# Swapping residues in a minibinder against molybdenum cofactor cytidylyltransferase

The starting design is a 90-residue minibinder that lays its β-sheet against molybdenum cofactor cytidylyltransferase from Enterobacterales. All structures and binding outcomes here come from computed predictions of the interface, not from measurement.

Target sequence: MKQIDCIITAAGLSSRMGQWKMMLPWQGGTILDASIKNALQFCSRIILVTGFRGEALRQRYGGHPQITLVHNAEYQQGLFSSVRAGARRVTSEHCFITHGDLPCLHPAIFRTLWPLRDAGAILPQYQGTPGHPILVASAHLQRLLRQSHAASVRKLLLSDRHRFLEMNYPEIIFDIDTPADFIRLGEKQASRSG

Starting binder: MRRPTDRRLELAAEFRDARVRVFSIPLDDERLFVVAFTERNGEPPSEHLFVSTDPEQLLQAMRRFLKRQGIDDARILDFIARALRALRRR

This is the structural model for those sequences.
């Protein structure tokens, strides 16, 4: 079995949701459960970056043999700090980067990206809109993260070797950020399961 | 590391300041068809990829993209016809 690490960030505050979205109920578990389960259908290990309420996530996932928990004490500095914290734990030659609020990233998405891997980054998009998961050579990511001052992970990756991948998977841009998104999530399940 | 051992370059063409390649890679019990548009004058250089398991859908997406890049339609159609023949051989 090939070693494939996936960084999943779950450190944020969920301000626009009005409640902690990582633990919102979904498919007999939580939104974060679905994000992790989907990634593990292709990846061999999850590097789960926690921050806000990290103890609750440690209690839920700390016993899982395929999940490595990484607490980011600097989570309030934003998503970039969380990806940096996760990247320090990557040991695979290539890794995926995604977030805990994308519960619909089914394994075909990972499987489509994987054979296209190279020495840089692949930035997926749906109809031009940036999405996830990002696939990147781990040495490339770690080298770029040692360079200071990027406004975001995306801007950091765009500053060097990268490729865009247009994929016909709207799931790659469907993150759960507001109550309306959660309602749409229920509609997508009814439509797909039909 | 990266092992595209069954990766096949099906066709390549040069356009103005870009290169377009069509290739295929095995994916489970299918082949994944890929169009790679490489812009040589960008800084940093960038590449746009399009993927599908259906070569006709892939080539239609490529046609729309190449038209937006200002490439002559007759050259696009010639390239598509050649790509379609190459992809249908297998």
């Amino acid at each position: 079995m090939k070693q494939i690490d996936c960084i999943i960030t779950a450190a944020g505050l969920s301000s626009r949701m009005g409640q902690w979205k990582m633990m919102l109920p979904w498919q007999g578990g939580t939104i974060l459960d679905a994000s992790i389960k989907n990634a593990l259908q292709f990846c061999s290990r999850i590097i789960l970056v926690t921050g806000f309420r990290g103890e609750a996530l440690r209690q839920r996932y700390g016993g899982h043999p395929q999940i490595t928990l990484v607490h980011n004490a600097e989570y309030q500095q934003g998503l970039f700090s969380s990806v940096r914290a996760g990247a320090r734990r990557v040991t695979s030659e290539h890794c995926f980067i995604t977030h805990g609020d994308l519960p619909c990233l089914h394994p075909a998405i990972f499987r489509t990206l994987w054979p296209l891997r190279d020495a840089g980054a692949i930035l997926p998009q749906y109809q031009g809109t940036p999405g996830h998961p990002i696939l990147v050579a781990s040495a490339h990511l770690q080298r770029l993260l040692r360079q200071s001052h990027a406004a975001s992970v995306r801007k950091l990756l765009l500053s060097d070797r990268h490729r865009f991948l247009e994929m016909n998977y709207p799931e790659i841009i469907f993150d759960i950020d507001t109550p309306a998104d959660f309602i749409r999530l229920g509609e997508k399940q009814a439509s797909r399961s039909g | 590391m990266r092992r595209p051992t069954d990766r096949r370059l099906e066709l390549a063409a040069e356009f103005r300041d870009a290169r377009v390649r069509v290739f295929s890679i095995p994916l489970d019990d299918e082949r994944l068809f890929v169009v790679a548009f490489t812009e040589r004058n960008g800084e940093p250089p960038s590449e746009h990829l399009f993927v599908s398991t259906d070569p006709e859908q892939l080539l239609q997406a490529m046609r729309r993209f190449l038209k937006r890049q200002g490439i002559d339609d007759a050259r696009i159609l010639d390239f598509i016809a050649r790509a379609l023949r190459a992809l249908r051989r297998r």

The binder's fourth strand runs along a target strand, with backbone hydrogen bonds from E47 to target F164 and from L49 to target F164 and E166. Binder S46, H48 and F50 rest on target H162, F164 and E166, respectively. E47 forms a salt bridge with target R163, L49 lies against R163 and L165, and V51 against L165 and T112. Just before this strand, binder P44 meets target D160.

The second and third strands cover a helical patch. Binder F23 and V34 sit on target L116, I25 on P115, L32 on T112 and L27 on R111. Binder D28, in the connecting loop, forms a salt bridge with that same arginine.

Each design below adds its swaps to the running best and is compared with it.

## Design 1: R3I+L32Q

The R3I+L32Q change seems to hurt predicted binding. In the binder's N-terminal loop, R3 grazes target R117, whereas I3 lies against target D118. On the third strand, Q32 hydrogen-bonds to target T112, replacing the leucine's packing. The new bond may not repay the lost nonpolar contact, but either swap could be responsible. The starting design stays the running best.

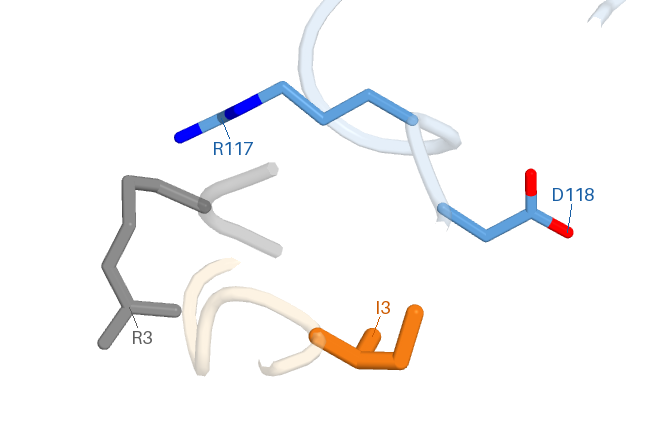
R3I near target R117 and D118, with the old binder laid onto the new pose; in close-ups the old side chain is gray, the new one orange and target residues blue. Dashes in these pictures mark polar contacts in a single prediction; the text goes by what most predictions agree on, which may be fewer bonds.

## Design 2: R2E

Within the binder, R2E greatly increases predicted affinity for the target. R2 only brushes target R117, and E2 holds no steady contact, so no new bond accounts for the gain. One possibility is that reversing the charge relieves repulsion between the binder's arginine-rich N-terminus and a positive part of the target. R2E is carried forward.

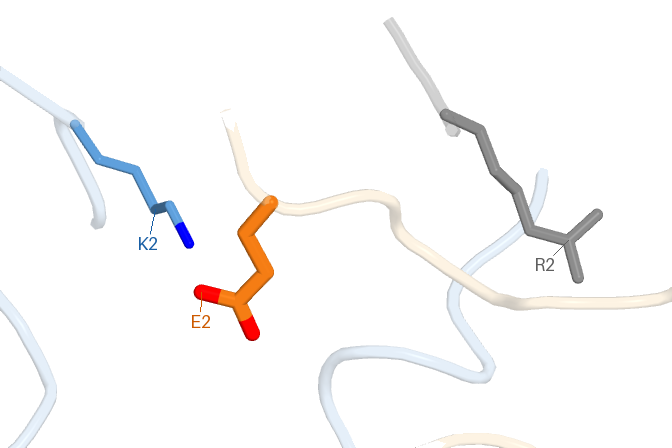
R2E and target K2, with the old binder laid onto the new pose.

## Design 3: P4D+T5V

For P4D+T5V, the computed change in binding is a large decrease. Neither loop position has a lasting target contact before or after. Elsewhere, binder P44 settles against target S159 and S46 against target H162, yet these added contacts bring no net benefit. The contacts leave the loss unexplained, and both swaps are dropped.

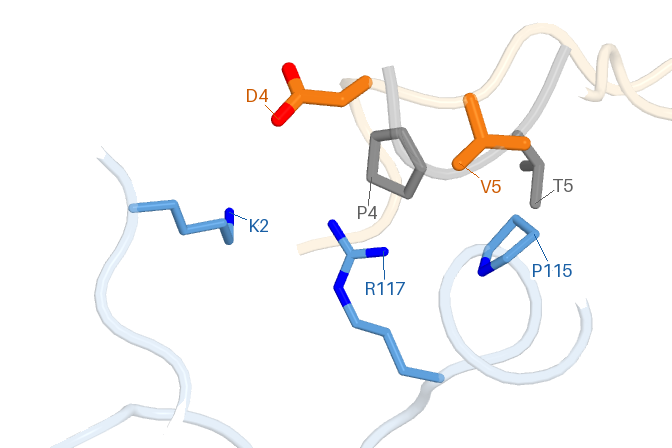
P4D+T5V with target K2, P115 and R117.

## Design 4: L27I

The prediction for L27I places it far below the running best. On the second strand, L27 lies against target R111, while I27 only skims R111 and T112. Isoleucine has the same size as leucine but branches closer to the backbone, which probably suits the arginine's long side chain less well. Leucine stays.

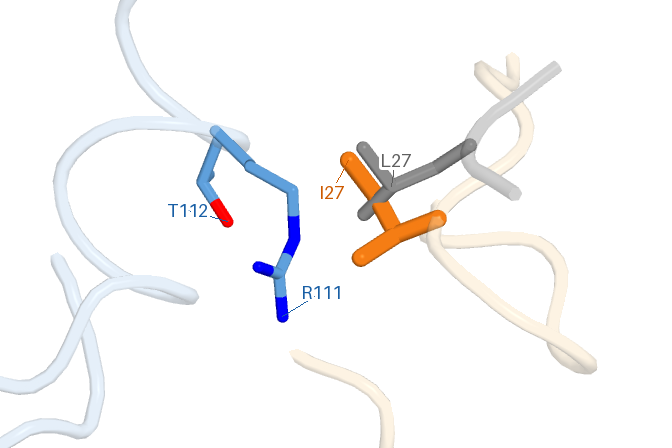
L27I with target R111 and T112.

## Design 5: L49K

The L49K swap seems to hurt badly in the prediction. L49 sits in the middle of the paired strand, bonding to the backbone of target F164 and E166 while its side chain rests on R163 and L165. With lysine, the binder has no reliable modelled placement. A positive charge beside an arginine and a leucine is a plausible cause, and the swap is discarded.

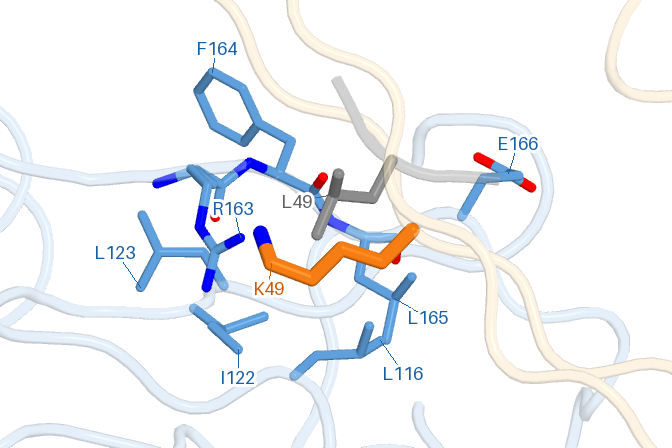
L49K laid onto the earlier design's pose, with target residues including L116, R163, F164 and L165.

## Design 6: H48K+L49Y

Together, H48K+L49Y decrease the binder's predicted affinity. K48 gives up the histidine's packing on target F164 for a hydrogen bond to target Q125 and a salt bridge with E166. Y49 keeps the leucine's packing partners and backbone bonds, and adds a hydrogen bond to target R163. Exposed polar bonds compete with water, so they may be worth less than the lost ring contact, though the two swaps cannot be separated. Neither is kept.

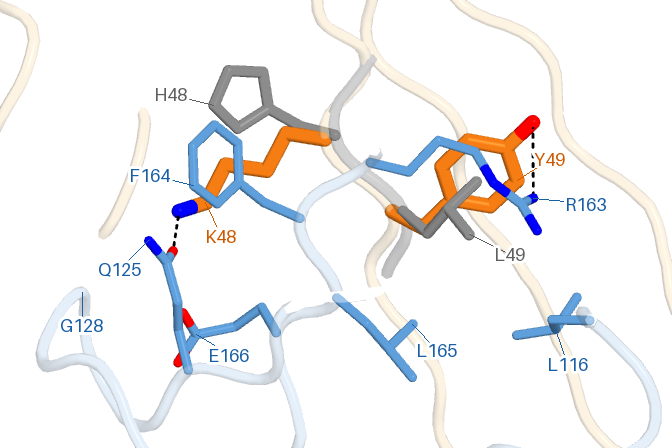
H48K+L49Y with target residues including Q125, R163, F164, L165 and E166.

## Design 7: P44A+L49F

The expected effect of P44A+L49F on binding is a steep decrease. In the running best, loop residue P44 grazes target D160 and L49 lies on target R163 and L165. The variant cannot be placed with confidence. Since Y49 keeps the strand pairing in design 6, ring size alone is an incomplete explanation, and losing the proline may contribute. Both swaps are set aside.

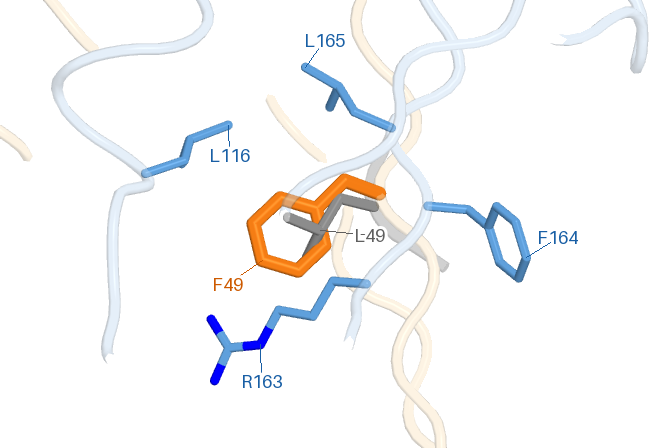
L49F with target L116, R163, F164 and L165.

## Design 8: P4G

Modelling puts P4G well below the running best. Neither proline nor glycine makes steady contact with the target, although binder R7 gains a hydrogen bond to the backbone of target P115. Glycine may let the N-terminal loop move too freely, but the contacts do not show why the design suffers. Proline stays.

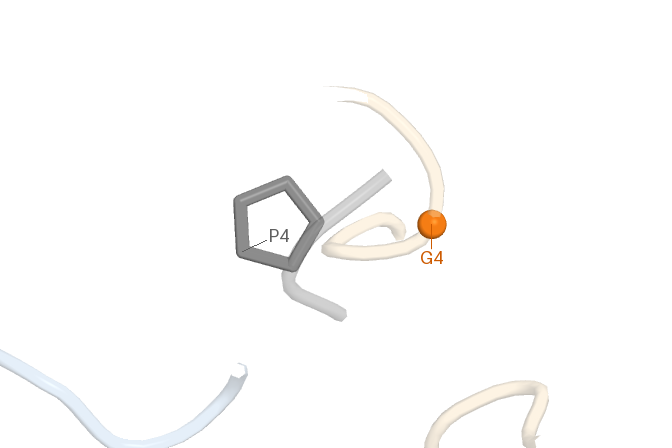
P4G with the old binder laid onto the new pose and no target residue close enough to draw.

## Design 9: E47V+L49K

The E47V+L49K change seems to do heavy damage to predicted binding. These positions supply the backbone bonds to target F164 and E166, and both original side chains lie against target R163. No dependable pose emerges for the variant. L49K does this by itself, so the result shows only that V47 fails to rescue it. Neither swap goes forward.

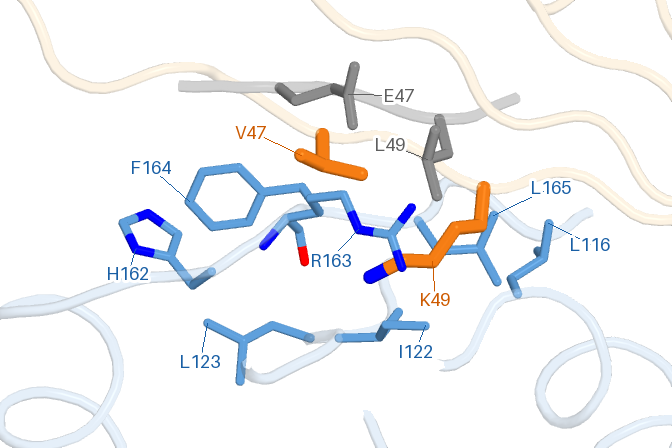
E47V+L49K laid onto the earlier design's pose, with target residues including H162, R163, F164 and L165.

## Design 10: A36H+H48Y

Within the binder, A36H+H48Y increases predicted affinity for the target. On the third strand, A36 has no lasting contact, whereas H36 just reaches target R163. Y48 rests on target F164 as the histidine does, and its larger ring may cover the phenylalanine better. Neither swap is tested alone, so the credit belongs to the pair. Both join R2E in the running best.

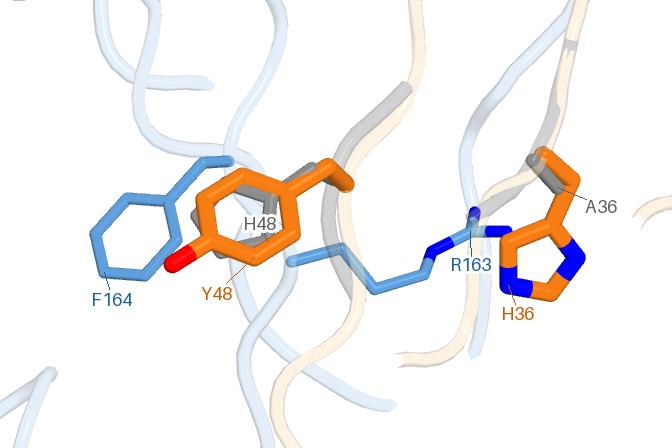
A36H+H48Y with target R163 and F164.

## Design 11: E47Q+Y48L

For E47Q+Y48L, computed binding shows a large decrease. Q47 still lies against target R163 and bonds to the backbone of F164, and L48 still rests on F164, but the binder shifts on the target. The pair removes both a negative charge beside an arginine and an aromatic ring beside a phenylalanine. Either loss could loosen the fit, and E47 and Y48 are retained.

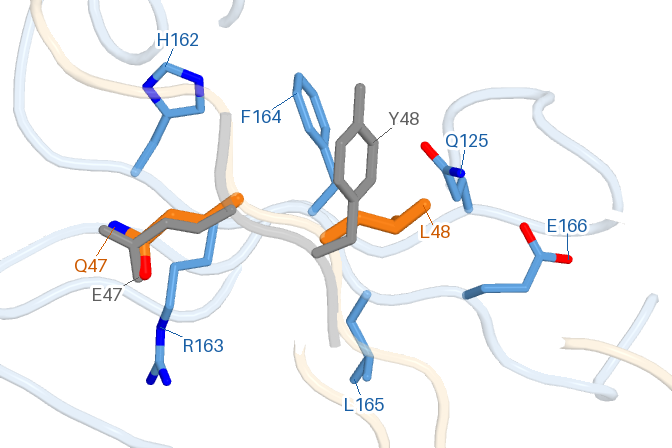
E47Q+Y48L with target residues including H162, R163, F164 and E166.

## Design 12: L27I

Evaluated on the updated binder, L27I falls far below the running best in predicted binding. This time I27 leans on target P115 in place of the leucine's partner, R111. In both backgrounds isoleucine loses firm contact with the arginine, which supports the idea that side-chain shape matters here. L27 remains.

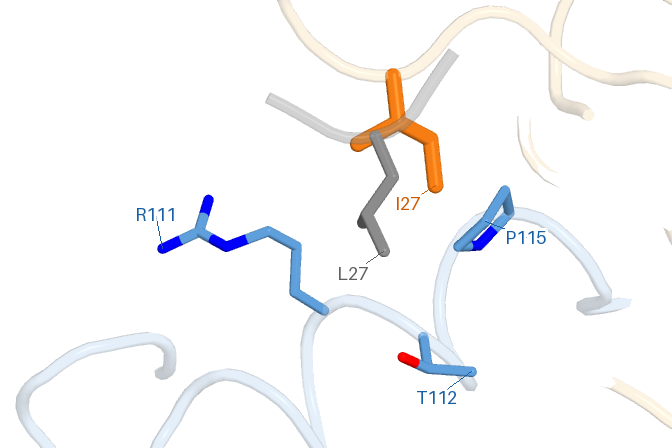
L27I with target R111, T112 and P115.

## Design 13: P4N

The P4N swap seems to do little or nothing to predicted binding. Like proline, asparagine has no steady target contact. Proline is therefore not essential in this background, and loss of its rigidity cannot by itself explain all the results at position 4. With no clear gain, P4 stays.

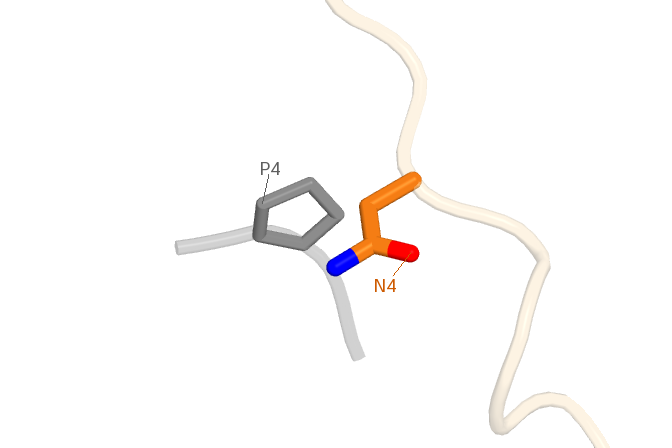
P4N, with no target residue close enough to draw.

## Design 14: V51I

V51I sharply decreases the binder's predicted affinity. At the far end of the paired strand, V51 rests on target L165, while I51 reaches T112 and L116 as well. Touching more residues need not mean fitting better: the extra carbon may crowd the junction between the target's helix and strand. Valine is kept.

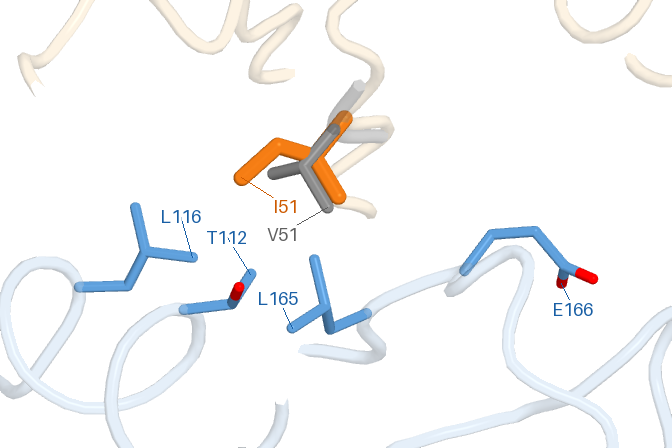
V51I with target T112, L116, L165 and E166.

## Design 15: V34I+F50Q

The modelled change in binding for V34I+F50Q is a large drop. I34 keeps the valine's contact with target L116, and Q50 keeps the phenylalanine's contact with target E166. The binder shifts, however, and its V51 comes against target T112. Extra bulk at 34 or the loss of a broad, flat ring at 50 could unsettle the sheet. Both swaps are dropped.

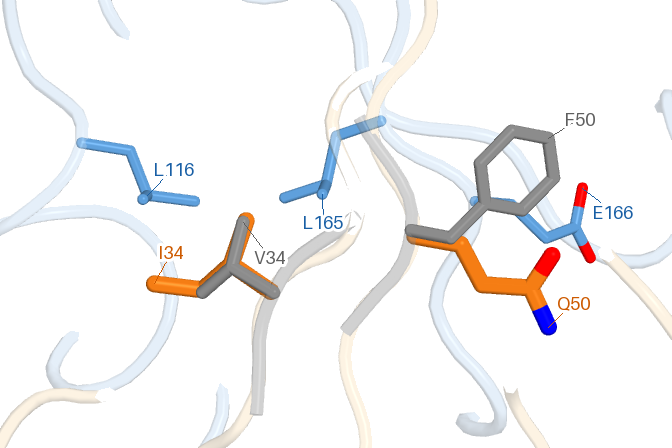
V34I+F50Q with target L116, L165 and E166.

## Design 16: P55A

The prediction places P55A below the running best. Position 55 lies in the binder's first helix, and neither residue has a lasting contact with the target. Proline may help set the start of that helix, but the contacts offer no explanation. The swap is not kept.

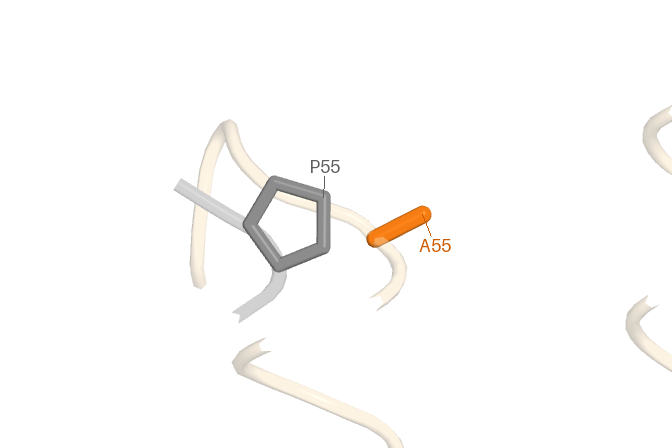
P55A, with no target residue close enough to draw.

## What this target wants from a binder

The best design overall is design 10, carrying R2E+A36H+H48Y. It is predicted to bind far better than the start, with a confidently modelled interface.

Final binder: MERPTDRRLELAAEFRDARVRVFSIPLDDERLFVVHFTERNGEPPSEYLFVSTDPEQLLQAMRRFLKRQGIDDARILDFIARALRALRRR

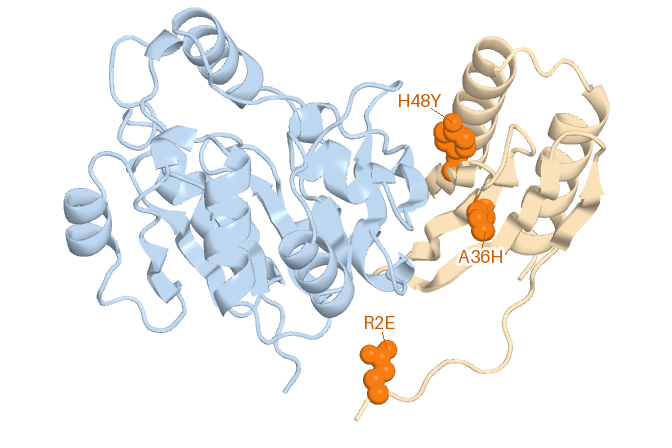
The whole final complex, with the target pale blue, the binder pale orange and the side chains that differ from the start as orange spheres.

The predictions favor a binder strand paired with target F164 and E166 through the backbone of positions 47 and 49. Along it they favor leucine at 49 against target L116, R163 and L165, and a compact valine at 51 on L165. Acidic E47 beside target R163, aromatic Y48 on F164 and F50 on E166 also appear to suit the site, though these positions are varied only in paired swaps. Binder Q57 adds a hydrogen bond to target N168.

Over the target helix, the favored design keeps nonpolar side chains: I25 on P115, L27 on R111, L32 on T112 and V34 on L116. D28 supplies the countercharge to target R111. Outside these main contacts, the predictions prefer glutamate to arginine at binder position 2, accept H36 alongside Y48, and favor keeping P55.

They disfavor lysine at 49, isoleucine at 27 or 51, and glycine at 4. The designs that replace nonpolar or ring packing with new polar bonds also fare worse, suggesting that this surface rewards a close fit more than additional contacts.